# An antibody Fv against ribosomal protein bL21

The target is large ribosomal subunit protein bL21 from the Terrabacteria group, possibly a single domain of it: MFAIIETGGKQILVKEGQTIFIEKIEGQEGSTVKFDKVLLVGEKIGKPYLEKAYVEGVIQKQGKSKKIIVYRHNAKSTHKRKLGHRQPYTRVEVKKIVG

The starting binder is an antibody Fv with these heavy and light chains: VH: DVQLQESGPSLVKPSQTLSLTCSVTGDPLTSIFWSWIRKFPGNRLEYMGYVNYNGDASYNPSLKSRISITRDTSKNQYYLDLNSVTTEDTATYYCANLIRGYWGQGTLVTVSA VL: DIVLTQSPATLSVTPGNSVSLSCRASQSDNLIFHWYQQKSHESPRLLIKFDSRRSSGIPSRFSGSGSGTDFTLSINSVETEDFGMYFCQQLDLPLNTFGGGTKLEIK

Predicted starting complex, target first:
Amino acid sequence: MFAIIETGGKQILVKEGQTIFIEKIEGQEGSTVKFDKVLLVGEKIGKPYLEKAYVEGVIQKQGKSKKIIVYRHNAKSTHKRKLGHRQPYTRVEVKKIVG
Amino acid sequence: DVQLQESGPSLVKPSQTLSLTCSVTGDPLTSIFWSWIRKFPGNRLEYMGYVNYNGDASYNPSLKSRISITRDTSKNQYYLDLNSVTTEDTATYYCANLIRGYWGQGTLVTVSA
Amino acid sequence: DIVLTQSPATLSVTPGNSVSLSCRASQSDNLIFHWYQQKSHESPRLLIKFDSRRSSGIPSRFSGSGSGTDFTLSINSVETEDFGMYFCQQLDLPLNTFGGGTKLEIK
């Protein structure tokens, strides 16, 4: 069973039991979160959302990514050190897909 | 049933922009993801990108500086623009819904002086 | 970026024999796979969707299996109509990827 959810303005494909890395959301590590912007579940496709579908997960970690490495044509090495921004993220274990 | 059909020129000169149209029937473009793919001589498939239900696009990084995928929901059409083409862009171009596995018939585009 | 490696590149088989085609992903976890057959002058035909489900109208001699990074298309008792190209496709967002293909040809 798989779904596509929208969170943080992005679309993410998820399976039950999978760990995903998403744009930071509020919540303590260990707490349950519910994603109700579901674009599809299996072969069932929303227009754009399936209003009765949701995905539940458990927040595992609130963290920041390592420095972002931006690969550009002909300029890779020069920009790495100047792109030291660390993007906040939430690591979630997908527990249940309902839909 | 969903049908996709590509249209556009079969011959484009180097340095020009390749522009193609995909006409979709049987499903609105506001449903989910609508993609462009190409097949090179030698049978290699390359995913080019999609436009999604809200009009946002996502592109293969190898093409990101040259590609634009847009849509017109009132005509139920989406479009490929590939700038600054070379002979290496000669391929059969497909529109497709890759989640459902529906493909158009394909259109051969030759880039030649 | 995810790379899909299909093997073998070419597979020669006598009709009636069974074969397995491999698709390996360079990394895992968010992957859903489709398998396509493409004969000369035709569009890709969806054989196996969502890792292991046969598409409508696909003969039962075709089956898909695998998980993680390793996926297999099996064809039991190959028929003459089965010769052609086979591609795997991973479904991920925002980027989809195709394998390099396996050519199934008569021995």
């Amino acid at each position: 069973m798989f779904a596509i959810i929208e969170t943080g303005g992005k679309q993410i494909l998820v399976k039950e039991g999978q760990t995903i890395f998403i744009e930071k959301i509020e919540g303590q590590e260990g707490s349950t979160v519910k994603f109700d912007k579901v674009l599809l579940v299996g072969e069932k496709i929303g227009k754009p959302y399936l209003e009765k579908a949701y995905v539940e997960g458990v927040i595992q970690k609130q963290g920041k990514s390592k420095k972002i490495i931006v690969y550009r044509h002909n300029a890779k090495s020069t920009h790495k050190r100047k792109l030291g921004h660390r993007q906040p993220y939430t690591r979630v274990e997908v527990k249940k897909i309902v839909g | 049933d969903v049908q996709l059909q590509e249209s556009g020129p079969s011959l484009v000169k180097p340095s020009q922009t390749l522009s193609l149209t995909c006409s979709v029937t049987g499903d609105p473009l506001t449903s989910i993801f609508w993609s462009w793919i190409r097949k090179f001589p030698g049978n290699r498939l390359e995913y080019m990108g999609y436009v999604n239900y809200n009009g946002d696009a996502s592109y293969n990084p190898s093409l990101k500086s040259r590609i634009s995928i847009t849509r017109d929901t009132s005509k139920n059409q989406y479009y490929l623009d590939l700038n600054s083409v070379t002979t290496e862009d000669t391929a059969t171009y497909y529109c497709a819904n890759l989640i459902r596995g529906y493909w158009g018939q394909g259109t051969l585009v030759t880039v030649s002086a | 970026d995810i790379v899909l490696t299909q093997s073998p590149a070419t597979l020669s088989v006598t009709p009636g024999n069974s074969v397995s085609l491999s698709c390996r992903a360079s990394q895992s976890d968010n992957l859903i796979f489709h398998w396509y057959q493409q004969k000369s002058h035709e569009s890709p035909r969806l054989l196996i969707k969502f890792d292991s489900r046969r598409s409508s109208g696909i003969p039962s001699r075709f089956s898909g299996s695998g998980s993680g990074t390793d996926f297999t298309l099996s064809i039991n008792s190959v028929e003459t109509e089965d010769f052609g190209m086979y591609f795997c496709q991973q479904l991920d967002l925002p980027l989809n990827t195709f394998g390099g293909g396996t050519k199934l040809e008569i021995k």

The site spans strands and loops of the target. The strands offer nonpolar F2, I4, L13 and L39 alongside polar or charged E6, Q11, K15 and Q18, while the loops add E43 and the stretch from I45 to Y49. Numbering runs sequentially along each chain and follows no antibody scheme. All structures and binding outcomes here are computed predictions, not assay results.

## Contacts across both chains

The first design combines heavy-chain S31->T and Y53->K. S31 only grazes target I45, G46 and P48, whereas Y53 hydrogen-bonds to target E6 and Q11 and rests against Q11, L39 and P48. The binder with both mutations is predicted to underperform the starting design, which remains the running best. The threonine meets target K47. The lysine forms a salt bridge with E6 and still touches L39, but loses Q11 and P48. The charge pair may not repay the loss of a broad ring, though the two mutations cannot be separated.

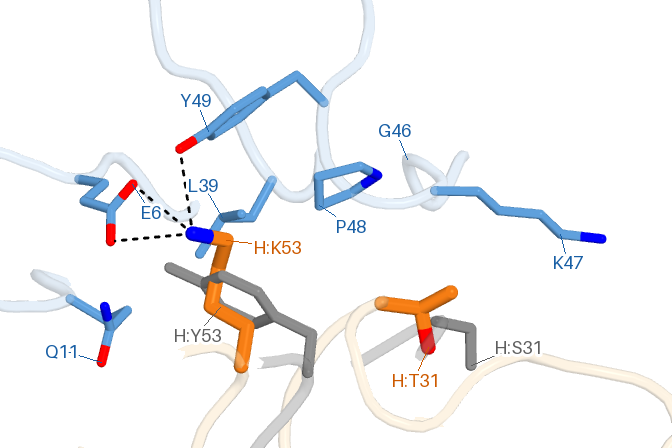
Heavy-chain Y53->K and S31->T, with old side chains in gray, new ones in orange and target residues, including E6, Q11, L39 and K47, in blue. The close-ups each come from a single predicted structure, whose polar contacts are dashed; the text follows the consensus of the predictions, so the two can differ.

Light-chain N30->I replaces an asparagine lying against target Q18. With this mutation, the modelled complex seems about as tightly bound, so the running best stands. The isoleucine finds no steady partner. Elsewhere, heavy-chain D27 pairs with target K47 and light-chain D51 loses its salt bridge to target K15, among other shifts that may cancel out.

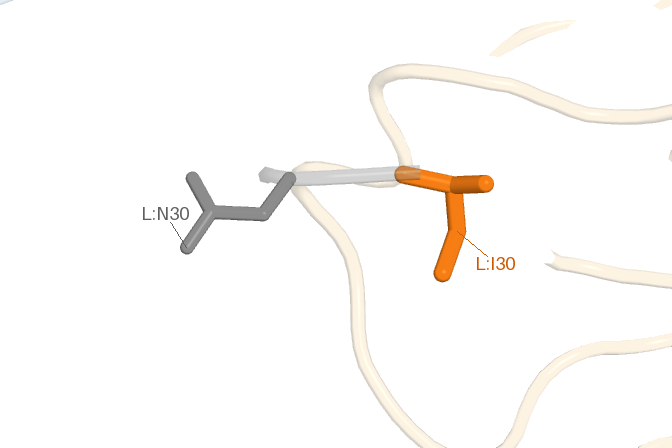
Light-chain N30->I, with the old binder laid onto the new pose and no target residue near enough to draw.

Heavy-chain R100->H and light-chain L91->I alter residues that lean on target I45 and L13, respectively. Per the model, the pair probably leaves affinity much as it is, and neither is kept. The histidine still covers I45, while the isoleucine only brushes L13. The I45 contact appears to need a surface more than a positive charge.

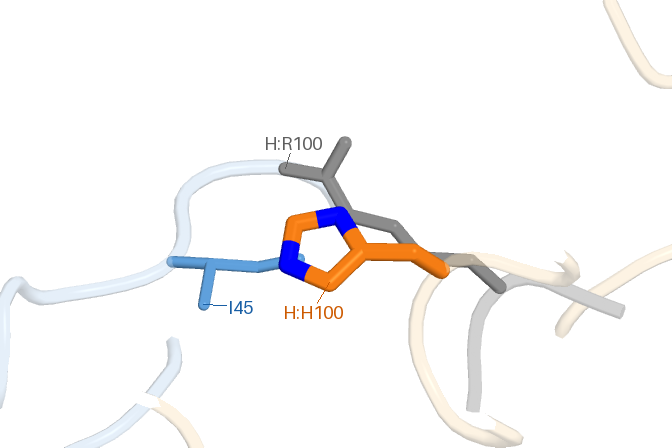
Heavy-chain R100->H beside target I45.

The next design joins heavy-chain F33->G to light-chain L93->N. F33 sits against target Q11, and L93 against target I4 and Q11. This variant shows far poorer predicted binding and is dropped. Its pose is too uncertain for contacts to be read. Removing a ring and making a leucine polar could strip the cover from the Q11 region, but either change might dominate.

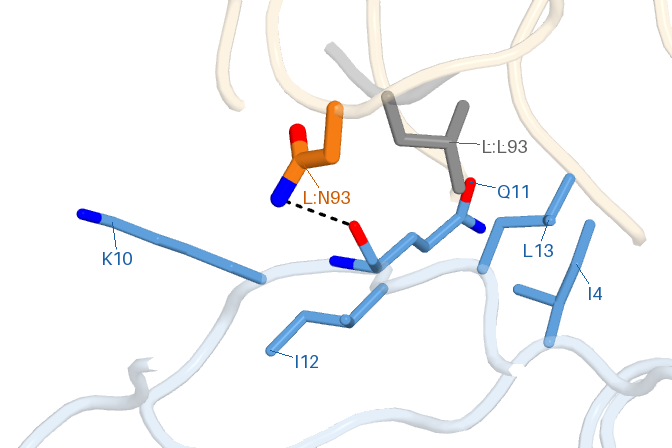
Light-chain L93->N near target I4, Q11, I12 and L13.

Light-chain D29->N and L93->D change a residue with no steady target contact and the leucine over target I4 and Q11. The computed verdict is reduced binding, and both are discarded. The asparagine is also without a partner. The aspartate loses I4 and hardly reaches Q11, and heavy-chain F33 slips off Q11 too. A carboxylate is costly to bury against nonpolar I4, making L93->D the likelier cause, although it is not isolated.

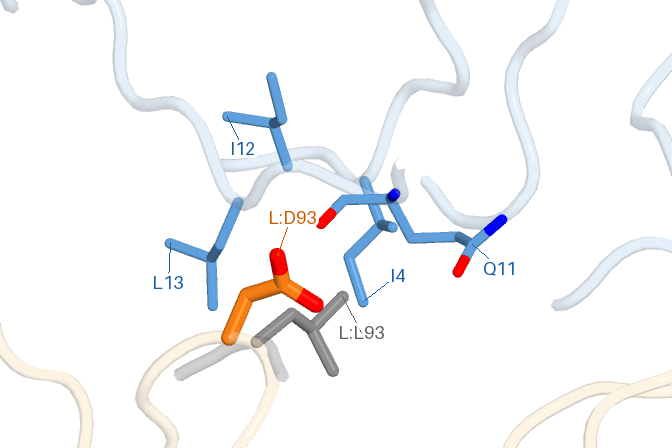
Light-chain L93->D near target I4, Q11, I12 and L13.

Light-chain L31->A shortens a residue that hydrogen-bonds to target K15 through its backbone. The binder with this mutation is predicted to roughly match the running best, which stays in place. Alanine keeps the bond, as befits a contact that does not use the side chain.

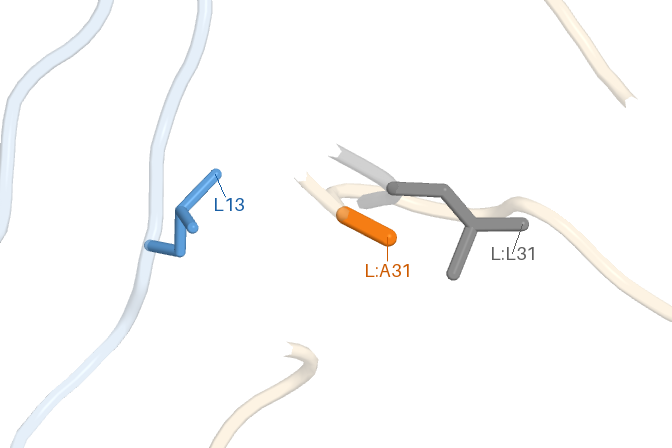
Light-chain L31->A beside target L13.

## The heavy-chain loops facing E6, Q11 and K47

Heavy-chain N54->K changes a CDR-H2 residue with no steady hold on the target. With this mutation, the modelled complex seems more tightly bound, and the design becomes the running best. The lysine forms a salt bridge with target E6. In addition, heavy-chain P28 meets target K47, heavy-chain S31 hydrogen-bonds to the backbone of target G46, and heavy-chain Y53 reaches target Y49. The gain plausibly comes from adding a charge pair at an unused position while keeping the neighbouring tyrosine.

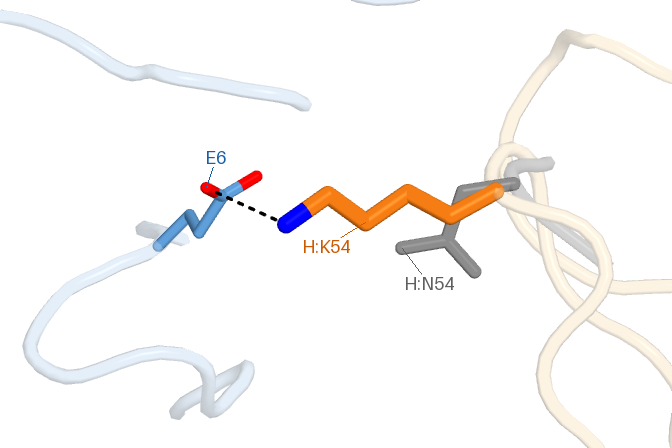
Heavy-chain N54->K beside target E6.

Heavy-chain S31->R replaces the serine now bonded to the backbone of target G46. Per the model, it probably boosts affinity, and it joins K54 in the running best. The arginine lies along target I45 and K47. Heavy-chain F33 gains target L39, while heavy-chain P28 leaves K47. The long side chain may cover enough of the loop to outweigh bringing its positive charge close to K47.

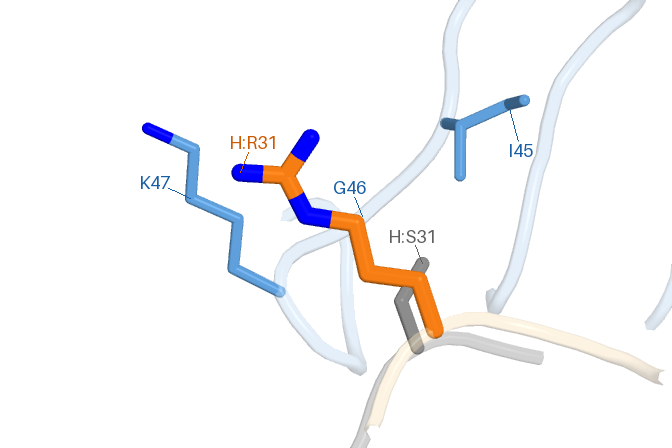
Heavy-chain S31->R beside target I45, G46 and K47.

Heavy-chain F33->I exchanges the ring touching target Q11 and L39 for a branched aliphatic group. The variant shows poorer predicted binding, so phenylalanine stays. The isoleucine holds no steady contact. Heavy-chain I99 gains target I4 and light-chain N30 bonds to the backbone of target L13, apparently without making up the loss. The position seems to need the ring's reach as well as its nonpolar character.

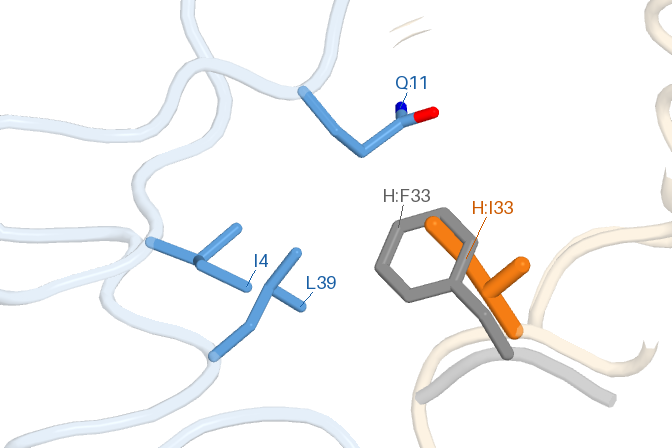
Heavy-chain F33->I near target I4, Q11 and L39.

Heavy-chain Y53->F comes with light-chain R53->K. The tyrosine hydrogen-bonds to target E6 and Q11 and contacts Q11, L39, P48 and Y49, while the arginine lies against target E43 in a salt bridge. The computed verdict is essentially unchanged binding, and neither is adopted. Phenylalanine keeps the packing without the hydrogen bonds, heavy-chain N52 picks up a bond to Q11, and the lysine still pairs with E43. The tyrosine's hydroxyl therefore looks dispensable.

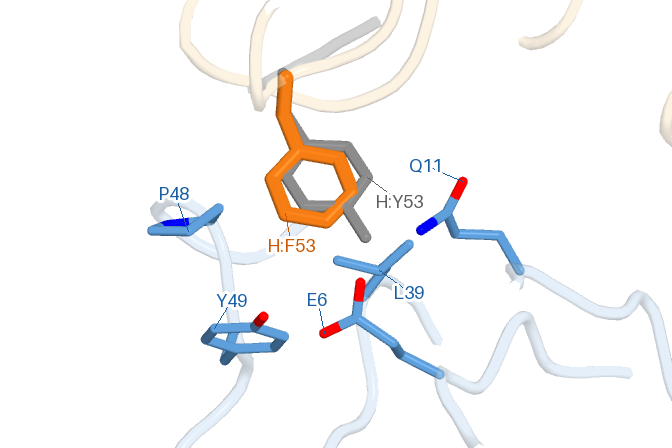
Heavy-chain Y53->F among target E6, Q11, L39, P48 and Y49.

Heavy-chain Y53->T alters the same tyrosine, together with light-chain D51->E at the salt bridge to target K15. The binder with this pair is predicted to fall far below the running best and is set aside. The threonine retains only a hydrogen bond to target Q11, and the glutamate scarcely touches K15. Heavy-chain F33 also loses target L39, and light-chain L93 loses Q11. With contacts lost at both mutated positions, this design cannot apportion the blame.

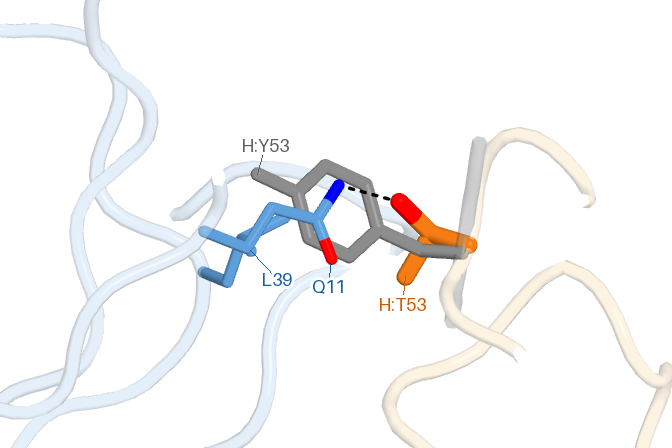
Heavy-chain Y53->T near target Q11 and L39, with the old binder laid onto the new pose.

## The light-chain loops over the strands

Light-chain L31->A returns, now with light-chain I32->L. L31 makes the backbone bond to target K15, and I32 nestles against target F2, L13 and K15. With both mutations, the modelled complex seems more tightly bound, and both enter the running best. The two positions keep their partners, and light-chain L93 extends to target I12. A subtle reseating of the light chain is possible, but the contacts explain little and neither mutation can be credited alone.

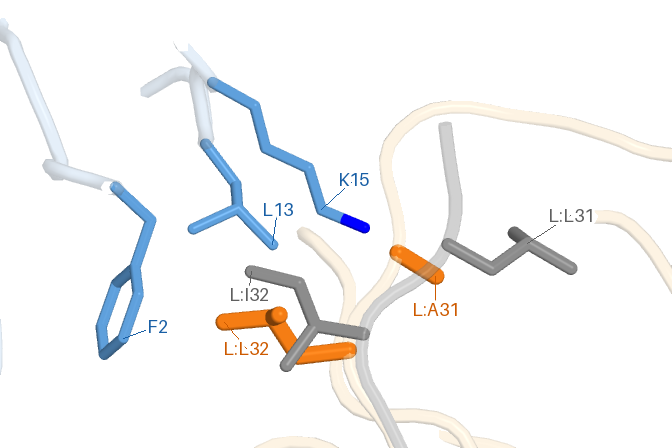
Light-chain I32->L and L31->A beside target F2, L13 and K15.

Light-chain L32->I restores the isoleucine over target F2, L13 and K15, while light-chain L93->V shortens the leucine on target I4, Q11 and I12. Per the model, the pair probably has little effect on affinity, and the running best holds. The isoleucine keeps the same partners. The valine loses I12, and heavy-chain F33 gains I4. This argues against leucine at light-chain 32 being the sole source of the preceding gain.

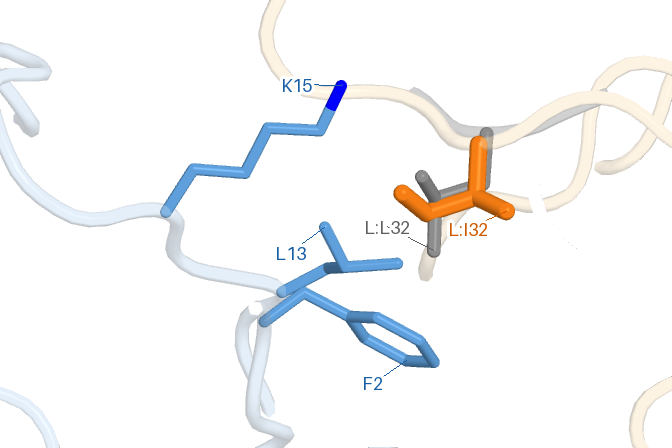
Light-chain L32->I beside target F2, L13 and K15.

Light-chain L93->I changes only the leucine on target I4, Q11 and I12. The variant shows about the same predicted binding and is not carried forward. Like valine, isoleucine holds I4 and Q11 and lets go of I12. Aliphatic character seems to matter more here than exact shape, which also fits the declines in the designs carrying asparagine or aspartate.

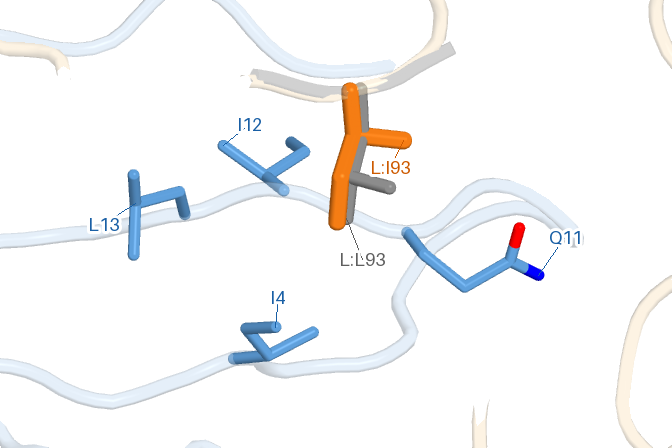
Light-chain L93->I near target I4, Q11, I12 and L13.

## CDR-H2 and the light-chain contacts at L13 and E43

Heavy-chain Y53->T now appears alone, replacing the tyrosine that spans target E6, Q11, L39, P48 and Y49. The computed verdict is greatly reduced binding, so tyrosine stays. The threonine bonds to Q11 and touches P48 but loses the rest, and heavy-chain I99 leaves target L40. Since the phenylalanine design holds level and those with lysine or threonine decline, the aromatic surface is probably what counts.

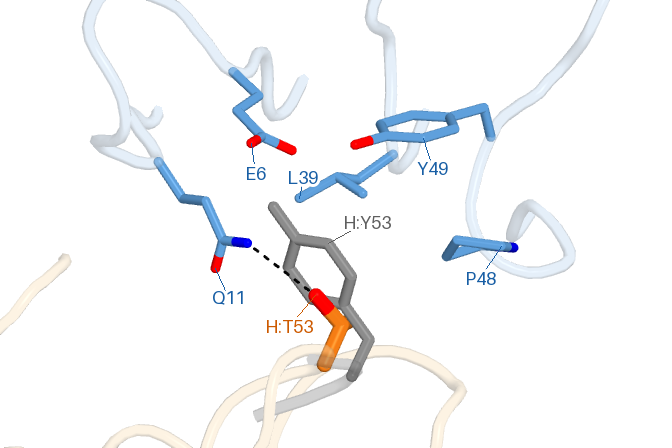
Heavy-chain Y53->T among target E6, Q11, L39, P48 and Y49.

Heavy-chain Y50->G and light-chain L91->P change residues that, in the running best, only skim target Q11 and L13, respectively. The binder with both is predicted to underperform by a wide margin and is dropped. The proline settles on L13, and the glycine has no steady contact. Heavy-chain F33 loses target Q11 and L39, while heavy-chain Y53 trades its hydrogen bond to Q11 for one to target Y49. Y50 may brace these rings, or proline may distort CDR-L3, and the design cannot distinguish the two.

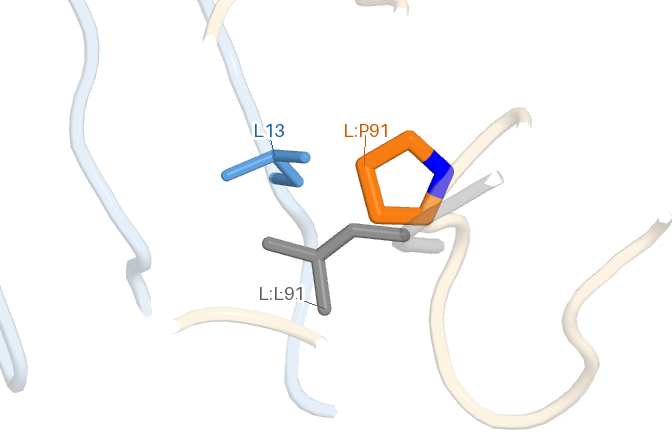
Light-chain L91->P beside target L13.

Heavy-chain A57->T, at a position without steady target contact, accompanies light-chain R53->K at the salt bridge to target E43. With these mutations, the modelled complex seems just about as tightly bound, and the running best is retained. The threonine finds no partner, while the lysine lies against E43 and keeps the bridge. Either positive side chain appears to serve.

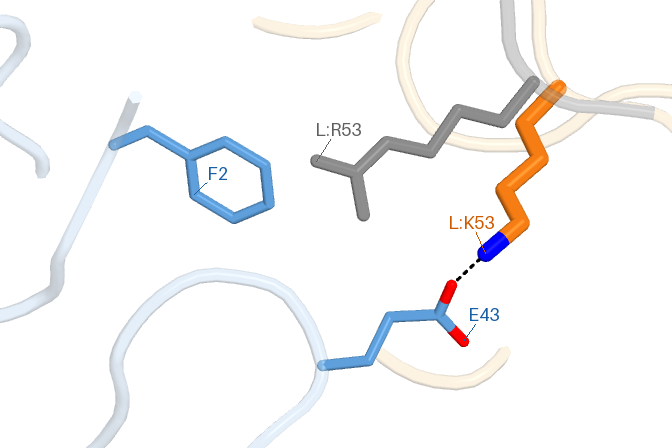
Light-chain R53->K near target F2 and E43.

## The assembled interface

The best design overall carries heavy-chain S31->R and N54->K with light-chain L31->A and I32->L: VH: DVQLQESGPSLVKPSQTLSLTCSVTGDPLTRIFWSWIRKFPGNRLEYMGYVNYKGDASYNPSLKSRISITRDTSKNQYYLDLNSVTTEDTATYYCANLIRGYWGQGTLVTVSA VL: DIVLTQSPATLSVTPGNSVSLSCRASQSDNALFHWYQQKSHESPRLLIKFDSRRSSGIPSRFSGSGSGTDFTLSINSVETEDFGMYFCQQLDLPLNTFGGGTKLEIK

It is predicted to bind far better than the starting design, and its interface is modelled with confidence. In this structure, heavy-chain R31 hydrogen-bonds to the backbone of target I45 and G46 while lying against K47.

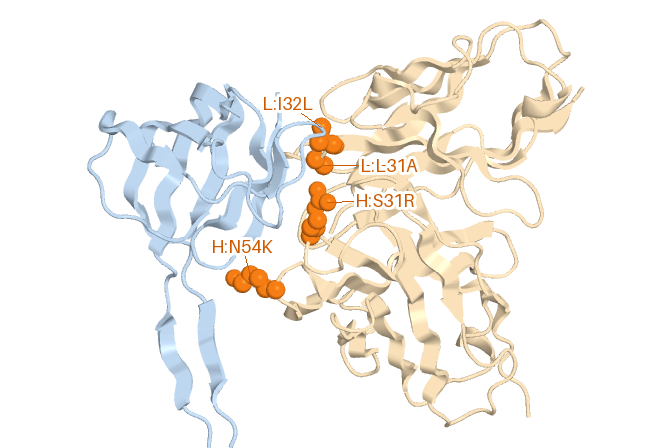
The whole final complex, with the target in pale blue, the binder in pale orange and the side chains that differ from the start as orange spheres.

## What the target wants

The predictions favor aromatic rings at heavy-chain 33 and 53, covering target Q11 and L39, with the ring at 53 extending to P48 and Y49. Beside them, they favor lysine at heavy-chain 54 to pair with target E6, and arginine at heavy-chain 31 to reach along the target's I45 to K47 loop.

On the light chain, they favor aliphatic residues at 32, over target F2 and L13, and at 93, over target I4 and Q11. Light-chain 31 binds through its backbone and can be small. The favored design also keeps light-chain D51 opposite target K15, and positive charges at light-chain 49 and 53 opposite target E43.

The predictions disfavor replacing either ring with a smaller or non-aromatic side chain. Less certainly, because these mutations come in pairs, they also disfavor a polar or acidic residue at light-chain 93, and glycine at heavy-chain 50 combined with proline at light-chain 91.